Mutational analysis of a minibinder against a HIT domain-containing protein

The target was a HIT domain-containing protein from Stenotrophomonas chelatiphaga.

Target sequence: MPHCVVCAITSGQLEAHVVFENRHIVCFLDHMPINEGHILLCPREHLADITDLPDGLLAELMLAAKALANKLQGCLKCDGVSLLQNNGRFNELGHFHLHLFPRFQDDGFSWVSRGSRLAGREALARVDDLLRNAGD

Starting minibinder sequence: DIKFPFKLYLRFSAEPHLEKILKEEFGVEDEEEIKELIREFALEMIEKYGDRIMTAKEAKEFAKKEGRKFFGQ

Modelled complex:
Amino acid sequence: MPHCVVCAITSGQLEAHVVFENRHIVCFLDHMPINEGHILLCPREHLADITDLPDGLLAELMLAAKALANKLQGCLKCDGVSLLQNNGRFNELGHFHLHLFPRFQDDGFSWVSRGSRLAGREALARVDDLLRNAGD
Amino acid sequence: DIKFPFKLYLRFSAEPHLEKILKEEFGVEDEEEIKELIREFALEMIEKYGDRIMTAKEAKEFAKKEGRKFFGQ
């Protein structure tokens, strides 16, 4: 197991502001949040990507996210809640963590891209074909 | 013991310990001042030492040592 702050938290070696936990899941605050109230929901088991999670554990994480989202809205009176989960090289912790954070009007968070543009019809059909014909 | 980058200690765990130092050793009581001092400290530490790999114990002691230096300026 490589260097993993989440494992240090789940093993009790590192203290965190845990807002919910059970036998399979630990949810704790980010101190450098996108907005105050930003939570990371993690499995206790060291699993990296969403595709590595057993279906039941993934469902538990999403149910916990639903419950915590309701709690955030009630406690912080936010305008909404956003969820984000990165996989592969974009998972900076190397341990699955679902971001859950409150949103406010003009809070500065947005998708940053090269601007809005329509995908070409052939490109859309190509991806559609690839996905429909992949082993599934 | 499990190791991880120091920046992640600062991101997830350091605040209560730094707040305690500010209150008890430096007499800072204003909550907004405490929050700003910790933020300034964390940003400098991330830039200088954020990628340094440590155990939780090492990170805690290093942050306290550097915190005392930073807050004592």

All structures and binding effects described here were predicted by computation, and none was measured.

1. The F12Y mutation was predicted to hurt binding. Binder Phe12, in helix 1, lay against target Val5, Phe28, Asp30, Leu40 and Leu93. Tyrosine reached the same residues, but the neighbouring binder Arg11 no longer packed against target Asp30. The added hydroxyl may have been awkward to accommodate in this mostly nonpolar pocket. The starting design remained the incumbent.

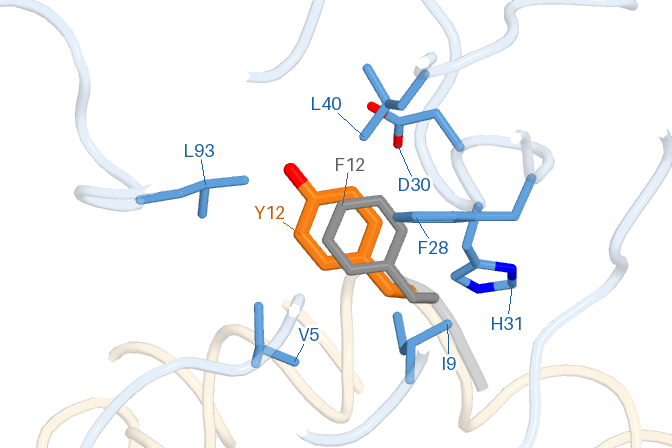
F12Y, with the old side chain in gray, the new one in orange, and target residues including Val5, Phe28, Asp30, Leu40 and Leu93 in blue. The close-ups each come from a single predicted structure, whose polar contacts are dashed; the description keeps to bonds found in a majority of the models.

2. According to the model, A14T probably left recognition of the target intact. Binder Ala14, in helix 1, had no persistent partner, whereas threonine touched target Ala16 and His17 and formed a main-chain hydrogen bond with target Glu15. Contacts shifted nearby, with binder Ser13 giving up target Leu14 and Glu15 for a backbone hydrogen bond to target His31. Gains and losses apparently cancelled, and the mutation was not retained.

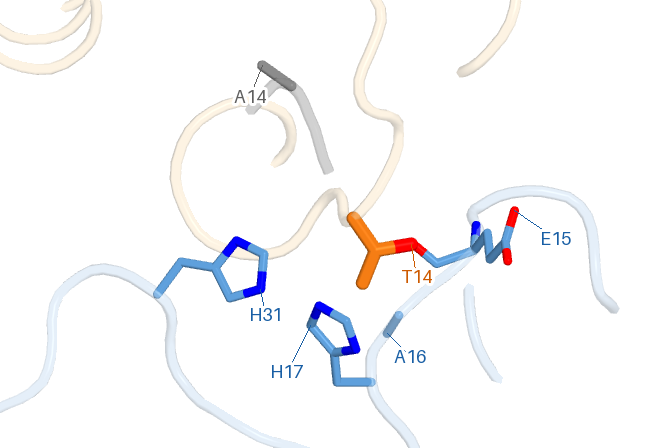
A14T beside target Glu15, Ala16, His17 and His31, with the old binder superposed on the new pose.

3. For F4Y with I46L, predicted binding was sharply down. Binder Phe4, in the N-terminal loop, had rested on target Val5, Ala8 and Leu14, and binder Ile46, in helix 2, on target Met32. The mutant could not be placed reliably on the target. A hydroxyl facing the aliphatic patch was one plausible cause, although this pair alone could not apportion the loss.

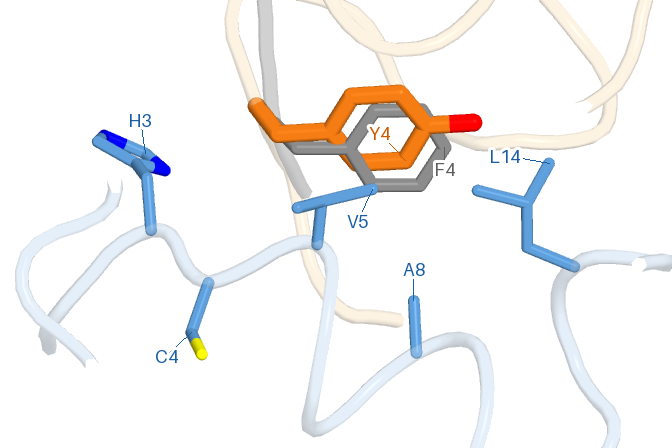
F4Y with target His3, Cys4, Val5, Ala8 and Leu14.

4. The L43W mutant was expected to bind about as well as the incumbent. Neither leucine nor tryptophan at this helix 2 position made lasting contact with the target. The larger ring presumably added no useful buried surface, and Leu43 was kept.

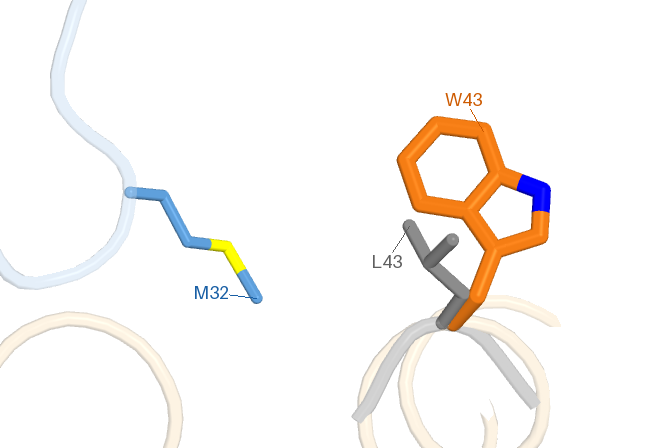
L43W shown with target Met32.

5. The I2S mutation was predicted to hurt binding severely. In the N-terminal loop, binder Ile2 had packed against target Cys7, Ala8 and Gln13, while its backbone hydrogen-bonded to Gln13. With serine, no dependable binding mode emerged. Serine offers the same backbone groups, so the loss suggested that the branched hydrophobic side chain was needed to hold the loop in place.

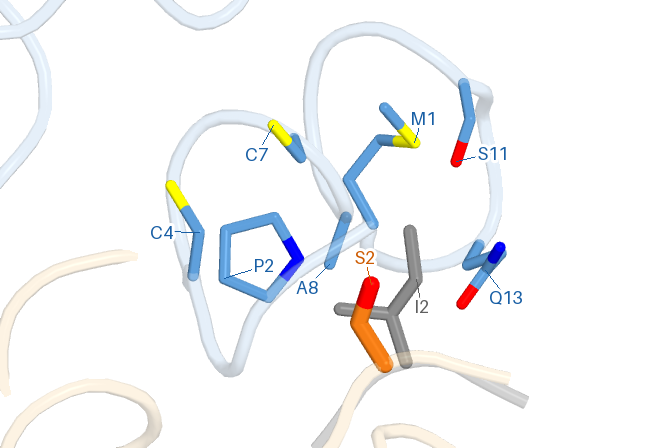
I2S among target residues including Cys4, Cys7, Ala8 and Gln13.

6. According to the model, L8Q probably enhanced recognition of the target. At this helix 1 position, glutamine preserved the packing of leucine against target Val5 and Leu93, and binder Ile2 gained a contact with target Met1. Glutamine can pack through its methylene groups while leaving its amide in water, which may suit a partly exposed site, but the contacts did not clearly explain the gain. This mutant became the incumbent.

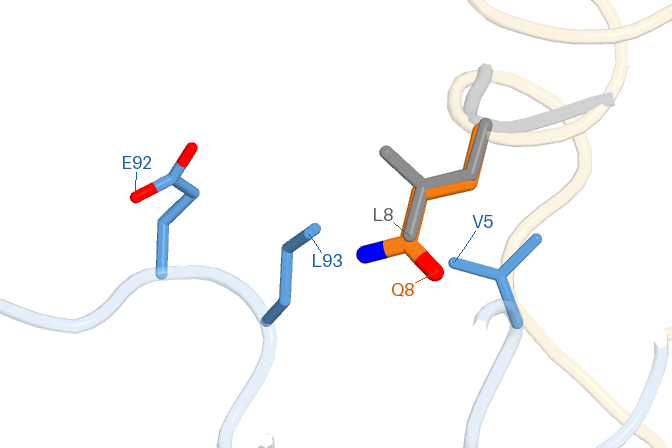
L8Q with target Val5, Glu92 and Leu93.

7. For F12I, computed binding fell steeply. Isoleucine retained target Val5 and Phe28 and made a backbone hydrogen bond to target His31, but lost the contacts of the ring with target Asp30, Leu40 and Leu93. The links from binder His17 to target Glu15 and from binder Ile46 to target Met32 also disappeared. A shorter, β-branched side chain seemed unable to fill the pocket.

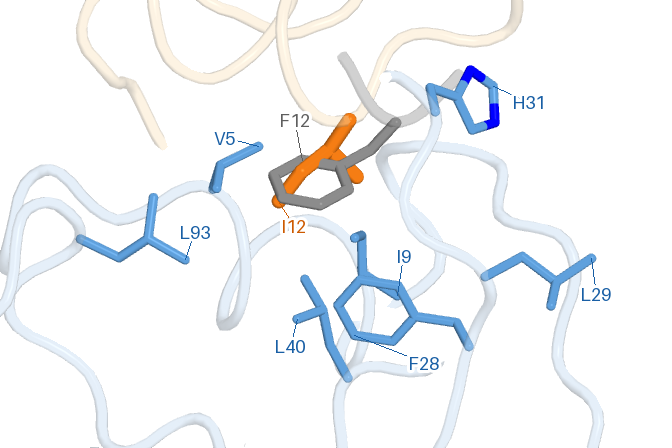
F12I among target residues including Val5, Phe28, His31, Leu40 and Leu93.

8. The mutant combining S13T and E15K, both in helix 1, was expected to bind more tightly than the incumbent. Like serine, binder Thr13 touched target Leu14 and hydrogen-bonded to the backbone of target Glu15, but it also packed against that glutamate. Binder Lys15 still lay against target His31, without the hydrogen bond its predecessor had made. The benefit could have come from the extra methyl group, from reversing a charge near an acidic stretch of the target, or from both. The two mutations were carried forward with L8Q.

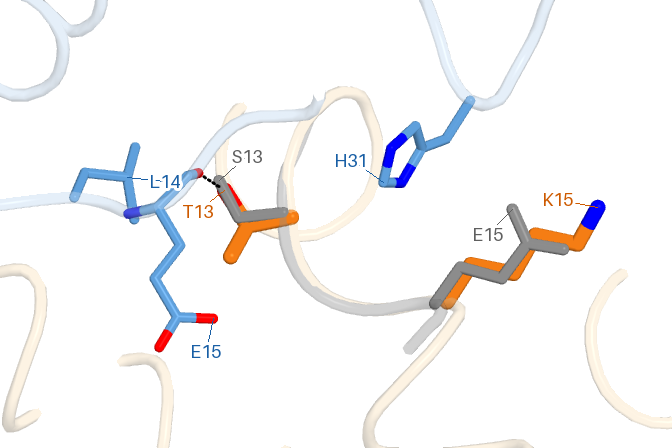
Binder mutations S13T and E15K with target Leu14, Glu15 and His31.

9. The R11K mutation was predicted to weaken binding greatly. Binder Arg11, in helix 1, had formed salt bridges with target Asp30 and Glu92, packed against Asp30 and Met32, and shared a main-chain hydrogen bond with His31. Lysine kept only the bridge to Glu92. Positive charge alone thus appeared insufficient, probably because the broad guanidinium group could engage both carboxylates where a single amine could not.

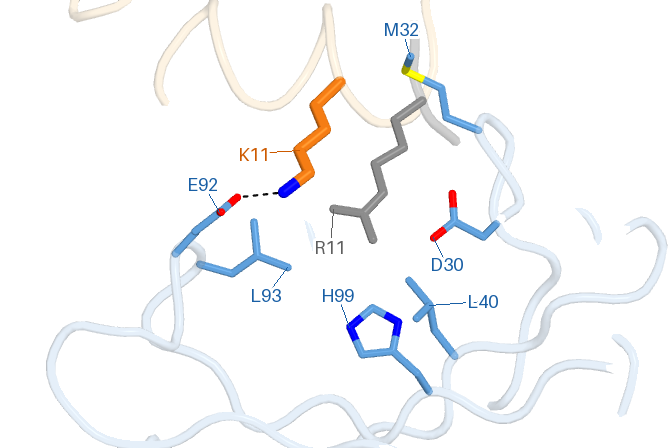
R11K with target residues including Asp30, Met32 and Glu92.

10. According to the model, F4S with K15R probably impaired recognition of the target severely. Binder Phe4 had covered target Val5, Ala8 and Leu14, and binder Lys15 had leaned on target His31. No trustworthy complex was obtained for the mutant. Removing an aromatic ring from a hydrophobic patch was the more drastic chemical change, but neither mutation was examined alone.

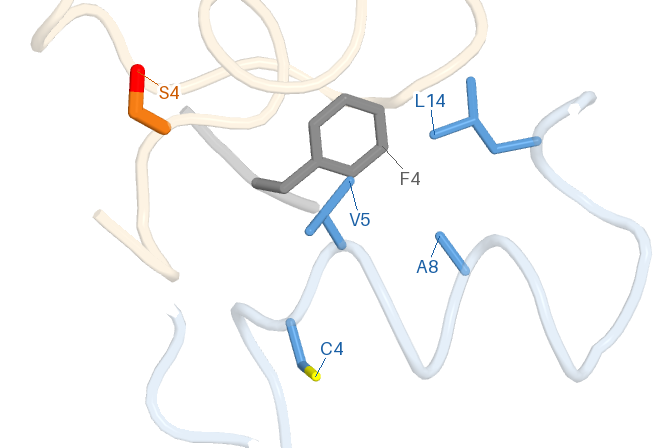
F4S with target Cys4, Val5, Ala8 and Leu14, the mutant superposed on the pose of the earlier design.

11. For T13N with A14N, the prediction was a large drop in binding. In helix 1, binder Asn13 still touched target Leu14 and made a backbone hydrogen bond to target His31, but lost threonine's packing and hydrogen bond with target Glu15. Binder Asn14 hydrogen-bonded to target His17 and packed against it and His31, which alanine had only grazed. Binder His17 also lost its bond to target Glu15, so the new contacts may have been a poor exchange for the hold on that residue.

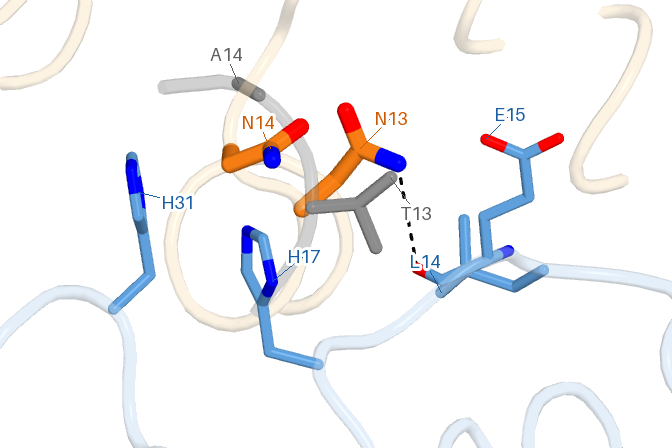
T13N and A14N with target Leu14, Glu15, His17 and His31.

12. The mutant carrying Q8K and I46N was expected to bind far less tightly than the incumbent. Binder Lys8 met target Val5 and Leu93 as glutamine had, whereas Asn46 lost the contact of isoleucine with target Met32. Binder Arg11 also lost its packing on target Asp30 and its main-chain bond to target His31. A small polar residue opposite methionine may have loosened this side of the interface, though the new charge at position 8 could also have contributed.

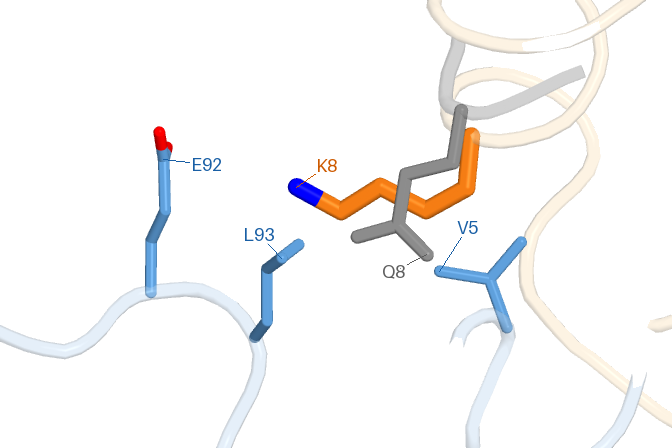
Q8K with target Val5, Glu92 and Leu93.

13. Together, D1I and I46Y were predicted to hurt binding badly. The first binder residue only brushed target Gln13, whether aspartate or isoleucine. Binder Tyr46 did not maintain the contact with target Met32, and binder Arg11 lost its salt bridge and packing with target Asp30, along with its bond to target His31. The bulky ring may have disturbed this region, but its effect was not separated from that of D1I.

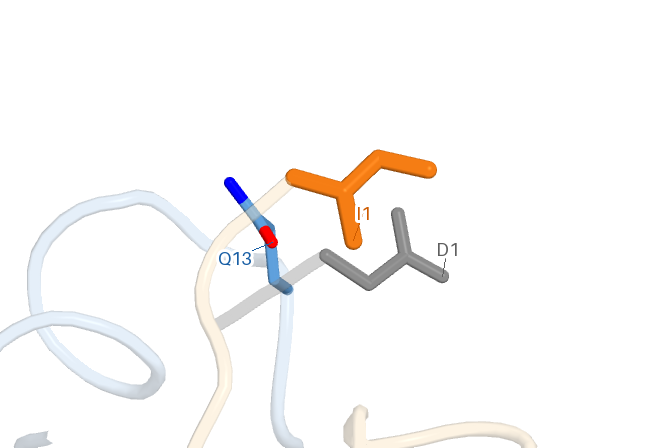
D1I shown with target Gln13.

14. In the model, F12S probably caused a major loss of target recognition. Binder Phe12 had spanned the pocket lined by target Val5, Phe28, Asp30, Leu40 and Leu93, and the serine mutant had no well-defined position on the target. A small polar side chain would be expected to leave that pocket largely empty, consistent with the result for isoleucine.

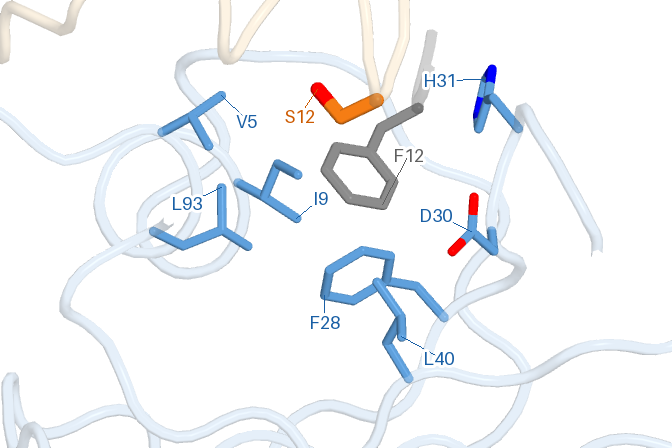
F12S among target residues including Val5, Phe28, Asp30, Leu40 and Leu93.

15. For K3V with F4K, modelled binding was far lower. In the N-terminal loop, binder Lys3 had made a main-chain hydrogen bond with target Cys4, and binder Phe4 had packed on target Val5, Ala8 and Leu14. The arrangement of the mutant complex was too uncertain to assign contacts. A charge at position 4 probably suited the nonpolar patch poorly, while valine might also have altered the loop conformation.

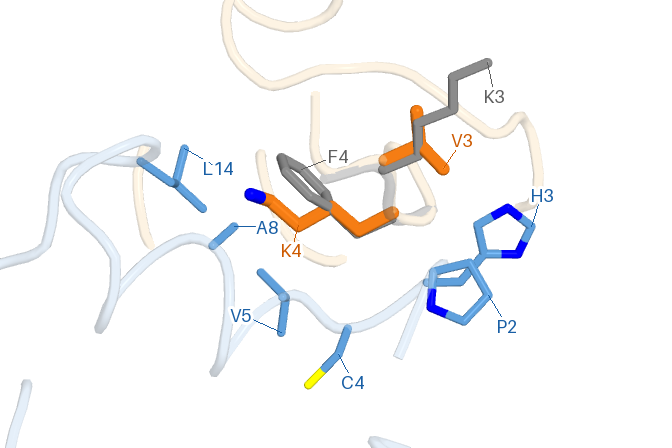
F4K and K3V with target residues including Cys4, Val5, Ala8 and Leu14, the mutant superposed on the pose of the earlier design.

16. The K15Y mutant was expected to bind much more weakly than the incumbent. Binder Lys15 had lain against target His31, which tyrosine scarcely reached. Binder Arg11 lost its main-chain bond to that histidine and its packing on target Asp30, and binder His17 lost its bond to target Glu15. Both glutamate and lysine had packed here, suggesting that a flexible chain fitted beside the histidine more readily than a rigid ring.

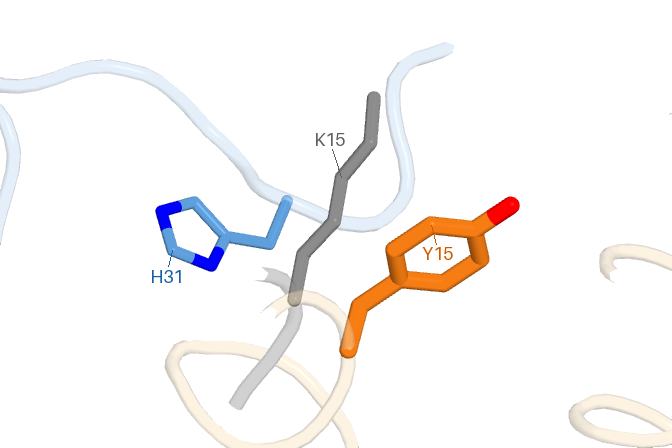
K15Y shown with target His31.

17. The L43E mutation was predicted to be roughly neutral for binding. Glutamate, like leucine, had no stable partner on the target, although binder Lys3 gained a contact with target His3. Tolerance of both an acid and tryptophan implied that this helix 2 position contributed little to recognition. The mutation was not adopted.

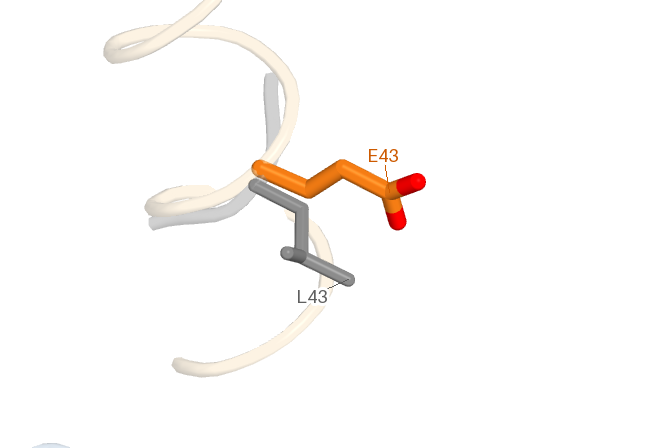
L43E, with no target residue near enough to be drawn.

18. According to the model, F4Y on its own probably impaired recognition of the target severely. Where binder Phe4 had sat on target Val5, Ala8 and Leu14, tyrosine again gave no reliable bound structure. The mutation was therefore damaging without I46L, at least in this background. The patch probably lacked either room or a hydrogen-bonding partner for the hydroxyl.

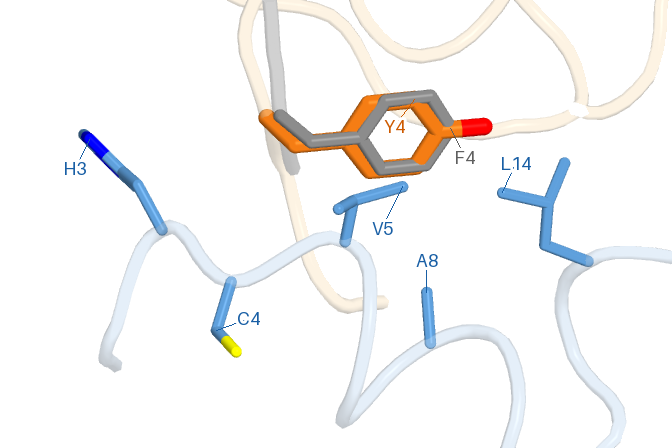
F4Y beside target His3, Cys4, Val5, Ala8 and Leu14.

19. For F12Y, now introduced alongside Gln8, Thr13 and Lys15, predicted binding was sharply down. Binder Tyr12 kept its contacts with target Val5, Leu40 and Leu93 and the backbone bond to His31, but lost Phe28 and Asp30. Binder Arg11 lost its packing on target Asp30, its bond to His31 and its salt bridge with Glu92. The penalty was larger than in the first mutant, and in both cases the hydroxyl appeared to unsettle the adjacent arginine.

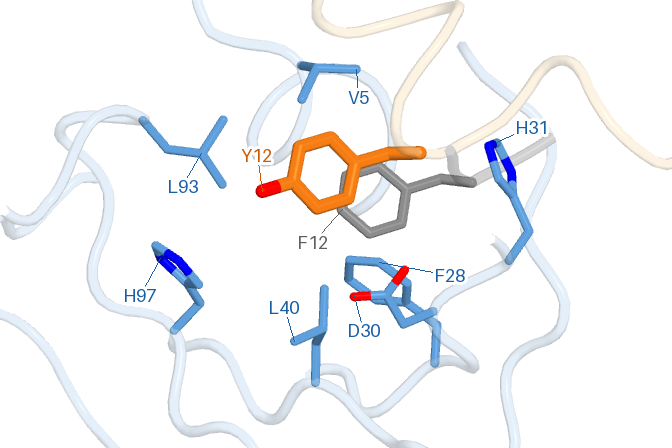
F12Y with target residues including Val5, Phe28, Asp30, His31, Leu40 and Leu93.

The best design overall was mutant 8, which carried L8Q, S13T and E15K. It was predicted to bind far better than the starting design, and its interface was modelled with confidence.

Final sequence: DIKFPFKQYLRFTAKPHLEKILKEEFGVEDEEEIKELIREFALEMIEKYGDRIMTAKEAKEFAKKEGRKFFGQ

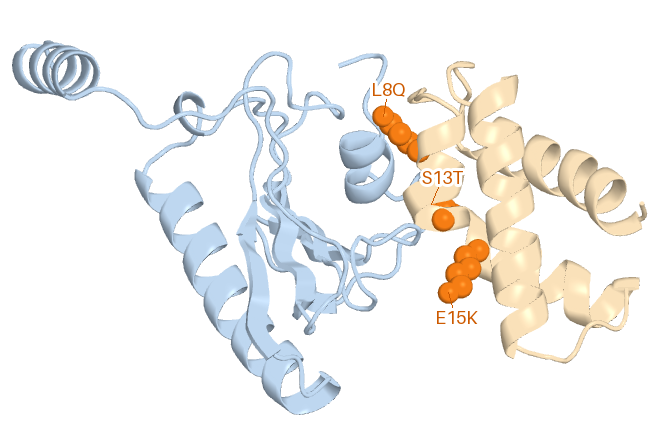
The whole final complex, with the target in pale blue, the binder in pale orange and the side chains that differ from the start as orange spheres.

Taken together, the predictions favoured a binder anchored by three hydrophobic side chains and an arginine. Binder Ile2 lay against target Cys7, Ala8 and Gln13, binder Phe4 covered target Val5, Ala8 and Leu14, and binder Phe12 occupied the pocket around target Phe28, Leu40 and Leu93. Binder Arg11 bridged target Asp30 and Glu92 while its backbone bonded to target His31. Even conservative replacements were disfavoured, namely tyrosine for either phenylalanine and lysine for arginine, as were serine at position 2 and serine or isoleucine at position 12.

Around these anchors, the predictions favoured glutamine at binder position 8 and the pairing of Thr13, bonded to the backbone of target Glu15, with a flexible Lys15 against target His31. Tyrosine at position 15 and paired asparagines at 13 and 14 were best avoided. Isoleucine remained the prudent choice at position 46, opposite target Met32, although its replacements were tested only in combination. The single mutations at binder positions 14 and 43 made little predicted difference, and new contacts elsewhere did not make up for disturbing the hold of Arg11 on the target.